Researcher: The target is a putative ATP-dependent zinc protease domain-containing protein from Candidatus Woesearchaeota: MQIFNNFPTLYDKKRADIMKHTVIGLVENVKICRRTYKARIDTGAKRCSIDKTIARKLGLGPIIKTAKVKSVHGESERPVVKTTVTIKNRTFNATFNLADRKEMSYPVLIGRNVLKHGFLIDTMKQ

The starting nanobody, numbered sequentially along its chain, is: QVQLVETGGGLVQPGGSLRLSCTASGFTFGNSIMTWYRQAPGKQRELVAVIFLKDGYSNYTDSVRGRFTISRDNTKNMVYLQMNSLKPEDTAVYYCNVNGNKSWGQGTQVTVSS

Structure prediction before any mutation:
Amino acid sequence: MQIFNNFPTLYDKKRADIMKHTVIGLVENVKICRRTYKARIDTGAKRCSIDKTIARKLGLGPIIKTAKVKSVHGESERPVVKTTVTIKNRTFNATFNLADRKEMSYPVLIGRNVLKHGFLIDTMKQ
Amino acid sequence: QVQLVETGGGLVQPGGSLRLSCTASGFTFGNSIMTWYRQAPGKQRELVAVIFLKDGYSNYTDSVRGRFTISRDNTKNMVYLQMNSLKPEDTAVYYCNVNGNKSWGQGTQVTVSS
Repeated sequence: MQIFNNFPTLYDKKRADIMKHTVIGLVENVKICRRTYKARIDTGAKRCSIDKTIARKLGLGPIIKTAKVKSVHGESERPVVKTTVTIKNRTFNATFNLADRKEMSYPVLIGRNVLKHGFLIDTMKQ
Repeated sequence: QVQLVETGGGLVQPGGSLRLSCTASGFTFGNSIMTWYRQAPGKQRELVAVIFLKDGYSNYTDSVRGRFTISRDNTKNMVYLQMNSLKPEDTAVYYCNVNGNKSWGQGTQVTVSS
């Protein structure tokens, strides 16, 4: 007679908790209005941002508000739109501020308003 | 200091048109974002339209999209709001402002009534 012990370990519980989250890198492909863009993943930003020229091409709108962006040099306000964004096969209806991002590395930035929904950031992924 | 003067309001019938003007001074005009707001009696001030003065990129709230056009003339330090197909619900005092400024002009009254 063979007795087989099958208890979950603490390691197995930690793996299950991690599997409730989606792992992403510092840069990810995102889909907005059926177009794919590279996006910076930025835990320092409260809200997503998108280049205003891209927003024009995609016909994003209407504006729903303006939102303050604070810096050491004062406040600025940016128009905000809502649109769907897909990252790692998960889709969100999220707010994006509109900004001039022509000289930034990426046309899209994903902020905490999306990242708070079960994402873990692996800084070794690119 | 920022100074804002709104003009061009008036009384019109439903379906009519008006063109509002905003003269702005006291800041570097061409690098700013200008916004039109409106406030009906007893209501909070609400957003209408925005324009990036540098390149003219503009956008609108849903309630005015397709009927209102924001524009600017950097040589005259002016921003405009062309309002077409006006409705009674567009009745309000209209204000312009520049992003980050907390002071308001007197506004210009728009009344849409048959």

How does it sit?

Modeller: Structures and outcomes here are all predicted, not measured. Its CDR2 and nearby framework lie against the target's K52–R56 helix, I63 and P79, while CDR3 reaches target E77. Binder Y60 pairs backbones with target I63.

Researcher: What does F52->Y do? That CDR2 ring rests on target K52 and P79.

Modeller: The mutant comes out behind in the prediction. Tyrosine keeps both contacts and hydrogen-bonds to target L98's backbone, which perhaps doesn't repay burying a hydroxyl.

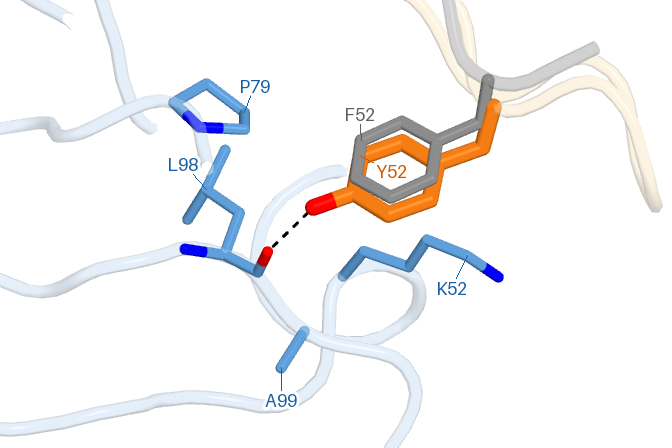
F52->Y near target K52, P79 and L98, with the old side chain gray, the new orange and target residues blue. Here and below, any dashes link polar atoms that lie close in one sampled model; the text counts only contacts that most of the models share.

Researcher: And N99->Y, where CDR3's asparagine hydrogen-bonds to target E77's backbone?

Modeller: It falls far behind, and the model cannot place it reliably. The ring may be too bulky.

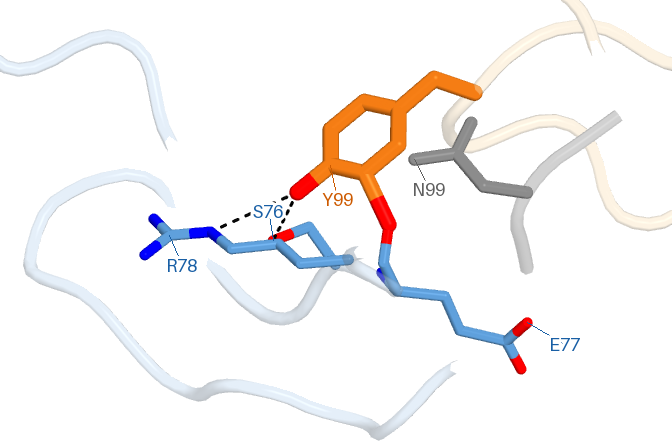
N99->Y beside target S76, E77 and R78.

Researcher: Take F52->L, D55->E and Y57->W together. All three original CDR2 residues meet target K52, and Y57 also touches R56 and L98.

Modeller: This mutant lands far behind, its placement uncertain. No single mutation can be blamed.

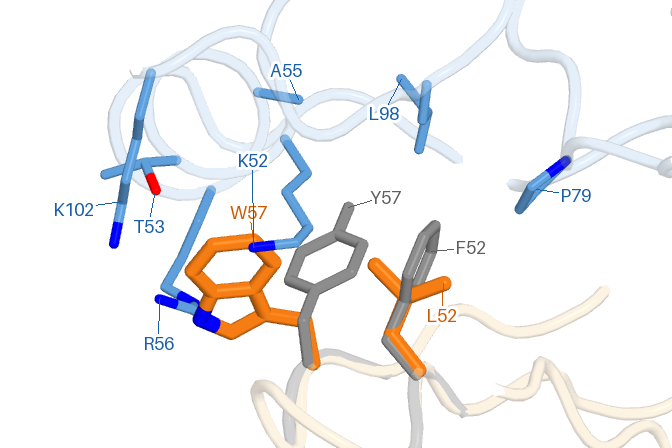
Y57->W and F52->L, overlaid on the earlier pose, near target K52, R56 and P79.

Researcher: What about N59->F with G100->S? N59 touches target I63 and hydrogen-bonds to L60's backbone; G100 grazes target E77.

Modeller: The prediction puts the pair far ahead, making this the parent sequence. F59 nestles against target A55, R56, I63 and L98, while S100 hydrogen-bonds to target E77. Covering that largely nonpolar patch plausibly helps, though either mutation could contribute.

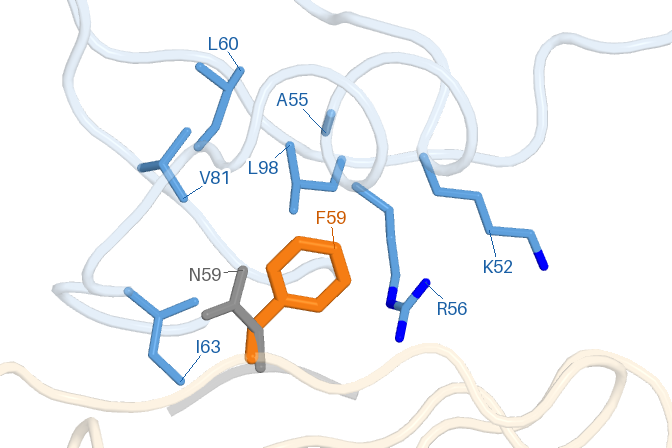
N59->F among target A55, R56, I63 and L98.

Researcher: Next, D55->E with S58->Y? D55 forms a salt bridge with target K52, while S58 has no consistent contact.

Modeller: They come out far behind. The bridge survives and Y58 hydrogen-bonds to target R56, but the nanobody shifts and its F52 loses target L98. The added bulk may disturb the fit.

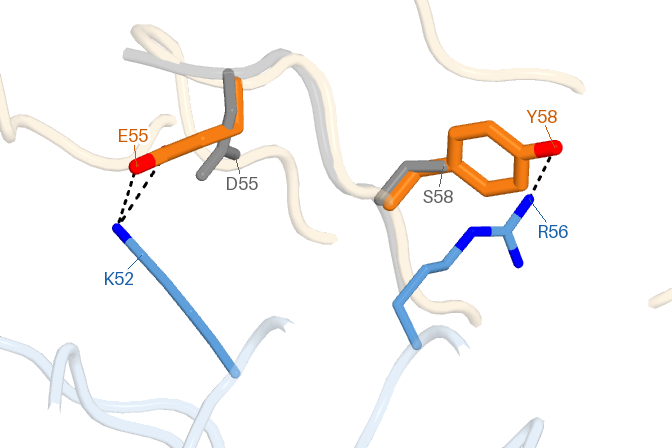
D55->E and S58->Y with target K52 and R56.

Researcher: Consider N31->K, I33->K and N99->H. CDR1's N31 has no regular partner, I33 rests on target E77, and N99 now only brushes it.

Modeller: The trio trails the parent sequence. K33 reaches target P79 and E77's backbone, and H99 meets target S76 and E77. Binder S100 loses its bond to E77, a possible cost.

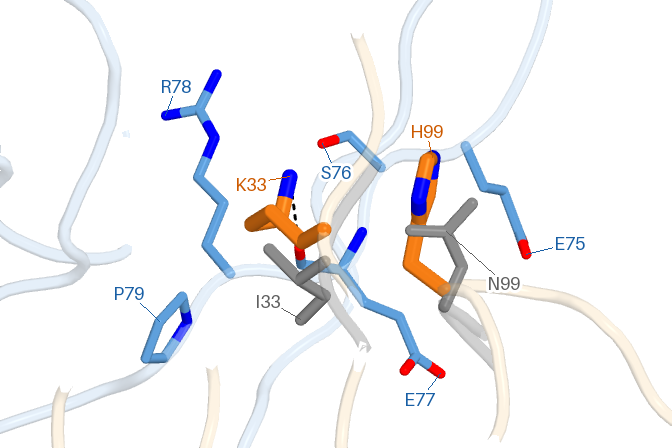
I33->K and N99->H along target E75 to P79.

Researcher: How about I33->Q with F59->E? I33 touches target E77, and F59 covers the patch around target I63 and L98.

Modeller: Far behind, with no dependable binding arrangement. A charge on that nonpolar patch is probably costly, although the glutamine may also matter.

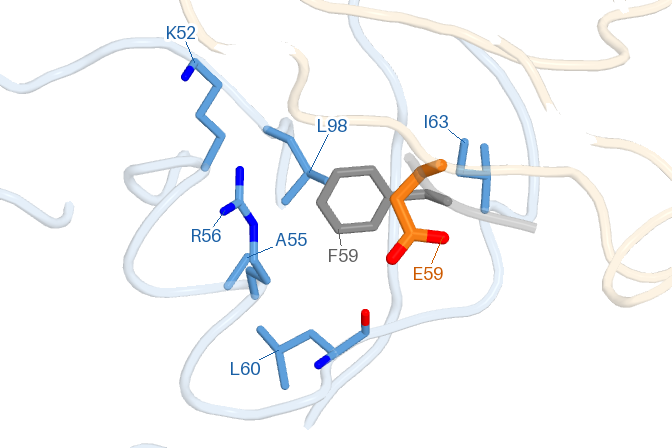
F59->E facing target A55, I63 and L98.

Researcher: And Y57->L? The tyrosine lies against target K52, T53 and R56.

Modeller: Leucine comes out ahead and joins the parent sequence. It gives up T53 but retains K52 and R56. A smaller side chain may fit their long aliphatic stems better beside binder F59.

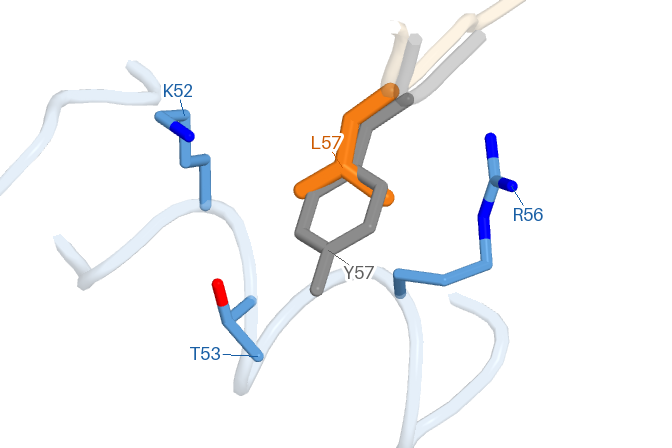
Y57->L against target K52, T53 and R56.

Researcher: What of S100->F, with the serine currently touching target K68?

Modeller: The prediction places it behind. The ring reaches target T66, E77 and P79, but binder I33 loses E77 and binder L47 loses target K65, suggesting that it displaces existing packing.

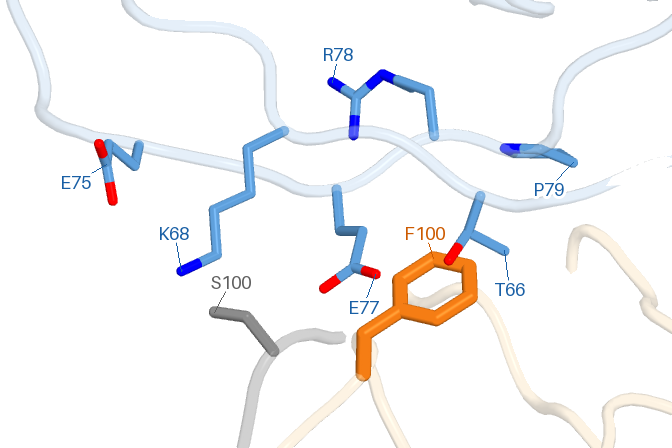
S100->F near target T66, K68, E77 and P79.

Researcher: Then F52->M? The ring now contacts target K52, P79 and L98.

Modeller: That drops far behind. Methionine retains K52 and P79 but misses L98; a flexible chain probably fills this space less well than a flat ring.

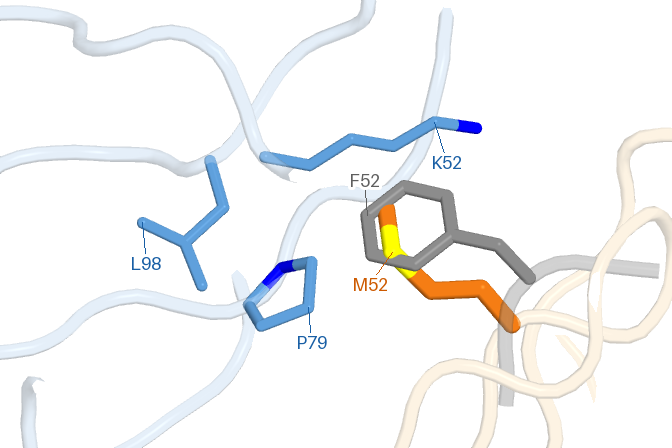
F52->M with target K52, P79 and L98.

Researcher: Suppose we combine L57->Y, F59->L and S100->R. L57 touches target K52 and R56, F59 the nonpolar patch, and S100 target K68.

Modeller: The result is about level, so the parent sequence stays. L59 keeps only target I63 and L98, while Y57 spreads onto A55 and L98, hydrogen-bonding to the helix backbone. R100 just skims target E77. Tyrosine may fill room that the smaller leucine leaves.

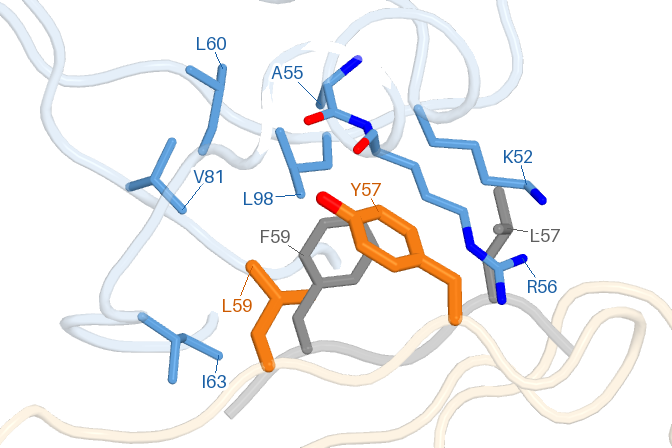
L57->Y and F59->L near target A55, R56, I63 and L98.

Researcher: What about T28->S, at a CDR1 position without lasting target contact?

Modeller: It comes out roughly even and isn't kept. Serine likewise stays clear of the interface.

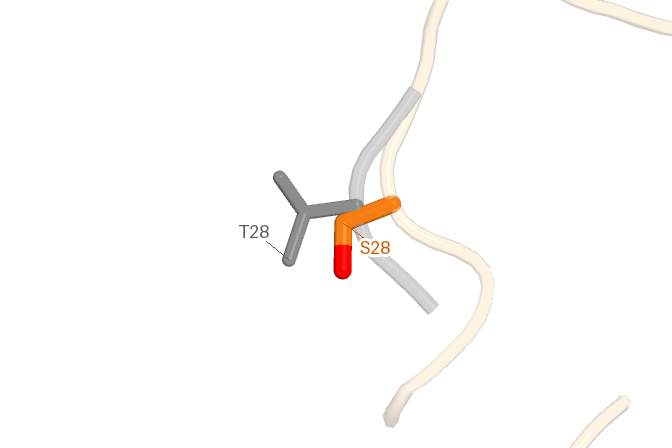
T28->S, with no target residue close enough to draw.

Researcher: Now K54->S, F59->W and N101->S? K54 and N101 lack stable contacts; F59 touches target A55, R56, I63 and L98.

Modeller: This mutant moves ahead and becomes the parent sequence. W59 keeps those partners, adds target K52 and hydrogen-bonds to target L60's backbone. S54 grazes K52, and S101 remains unengaged. An indole offers both a broad surface and a hydrogen-bond donor, a plausible explanation, though the serines may share the credit.

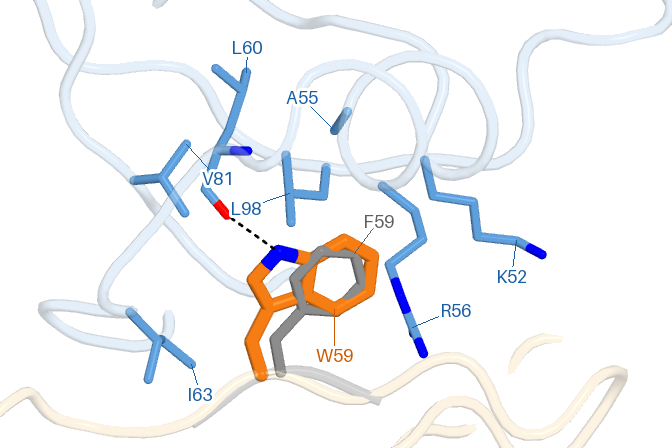
F59->W among target K52, A55, R56, L60, I63 and L98.

Researcher: And D55->S, replacing the salt-bridge partner of target K52?

Modeller: It ends up behind. Serine scarcely reaches K52, so the missing charge pair is the likely cause. Binder I33 and S100 also lose target T66.

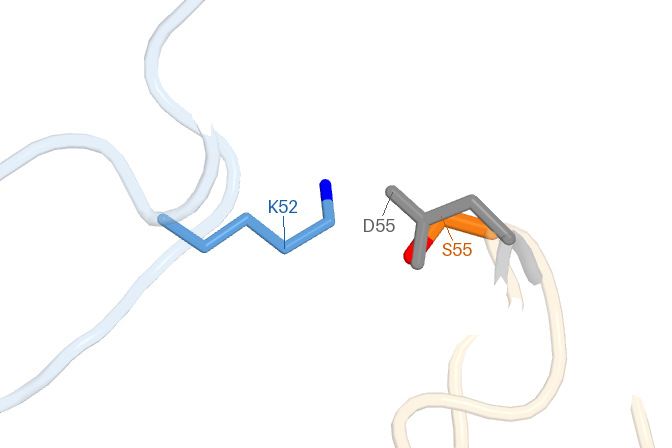
D55->S opposite target K52.

Researcher: How do I33->K and N99->R fare? I33 now lies on target T66, E77, R78 and P79, while N99 brushes E77.

Modeller: They finish far behind in the prediction. K33 retains only P79 and a bond to E77's backbone, and R99 finds no consistent partner. Neither forms a salt bridge with E77, so packing is apparently lost for little return.

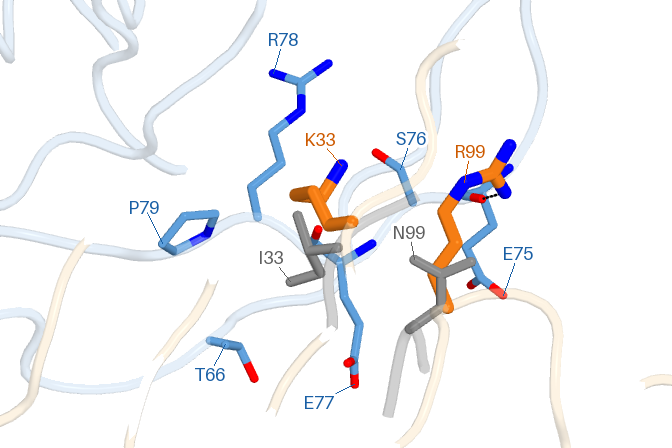
I33->K and N99->R near target T66, E77 and P79.

Researcher: What happens with N31->I, I33->T and S58->Y? N31 grazes target D100, I33 covers target T66 and E77–P79, and S58 skims target R56.

Modeller: The combination comes out far behind. I31 has no stable contact, T33 hardly reaches E77, and Y58 leans on R56 with a backbone hydrogen bond. Lost packing at binder position 33 may contribute, but the mutations can't be separated.

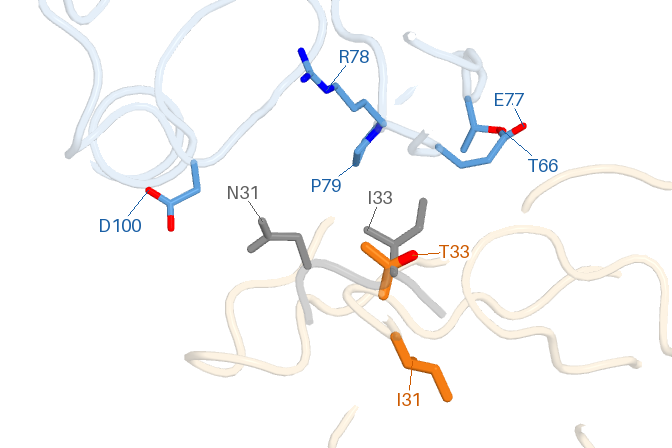
I33->T and N31->I near target T66, E77, P79 and D100.

Researcher: And L57->Y alone, with the leucine resting on target K52 and R56?

Modeller: Tyrosine falls far behind. It adds target T53, while binder I33 loses target T66. Crowding could explain this: tyrosine trails leucine beside F59 or W59, yet the mutant pairing it with the smaller L59 holds level.

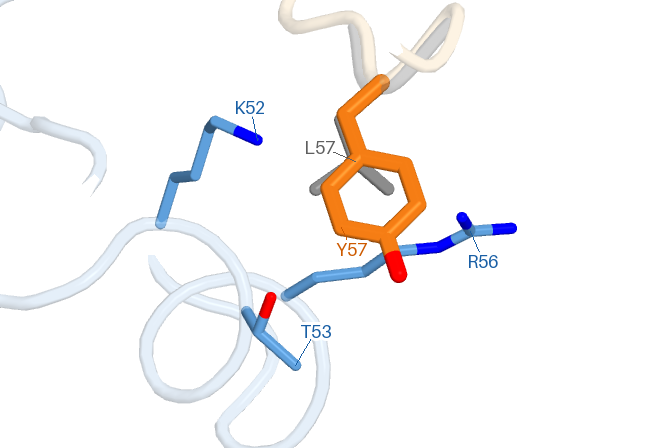
L57->Y against target K52, T53 and R56.

Researcher: Which design is best overall?

Modeller: The one carrying K54->S, Y57->L, N59->W, G100->S and N101->S. It comes out far ahead of the start, with a confidently predicted interface: QVQLVETGGGLVQPGGSLRLSCTASGFTFGNSIMTWYRQAPGKQRELVAVIFLSDGLSWYTDSVRGRFTISRDNTKNMVYLQMNSLKPEDTAVYYCNVNSSKSWGQGTQVTVSS

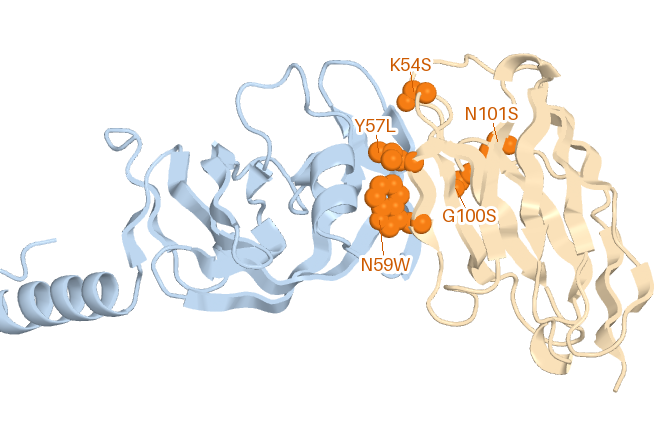
The final complex, with the target pale blue, the binder pale orange and changed side chains as orange spheres.

Researcher: What does this target want from a binder?

Modeller: The predictions favor a large aromatic at binder position 59, covering target A55, R56, I63 and L98, with a compact leucine beside it at 57. They favor phenylalanine at 52 against target P79 and L98, and aspartate at 55 opposite target K52. Binder L47, V50 and Y60 continue to hold target I63, while isoleucine at 33 and a small, polar serine at 100 suit the surface around target T66 and E77.

They disfavor replacing F52, removing D55's charge, and putting bulky rings at 99, at 100, or at 57 beside an aromatic 59. Polar residues at 33, a charge at 59 and tyrosine at 58 also look unpromising, though that evidence comes only from combined mutations.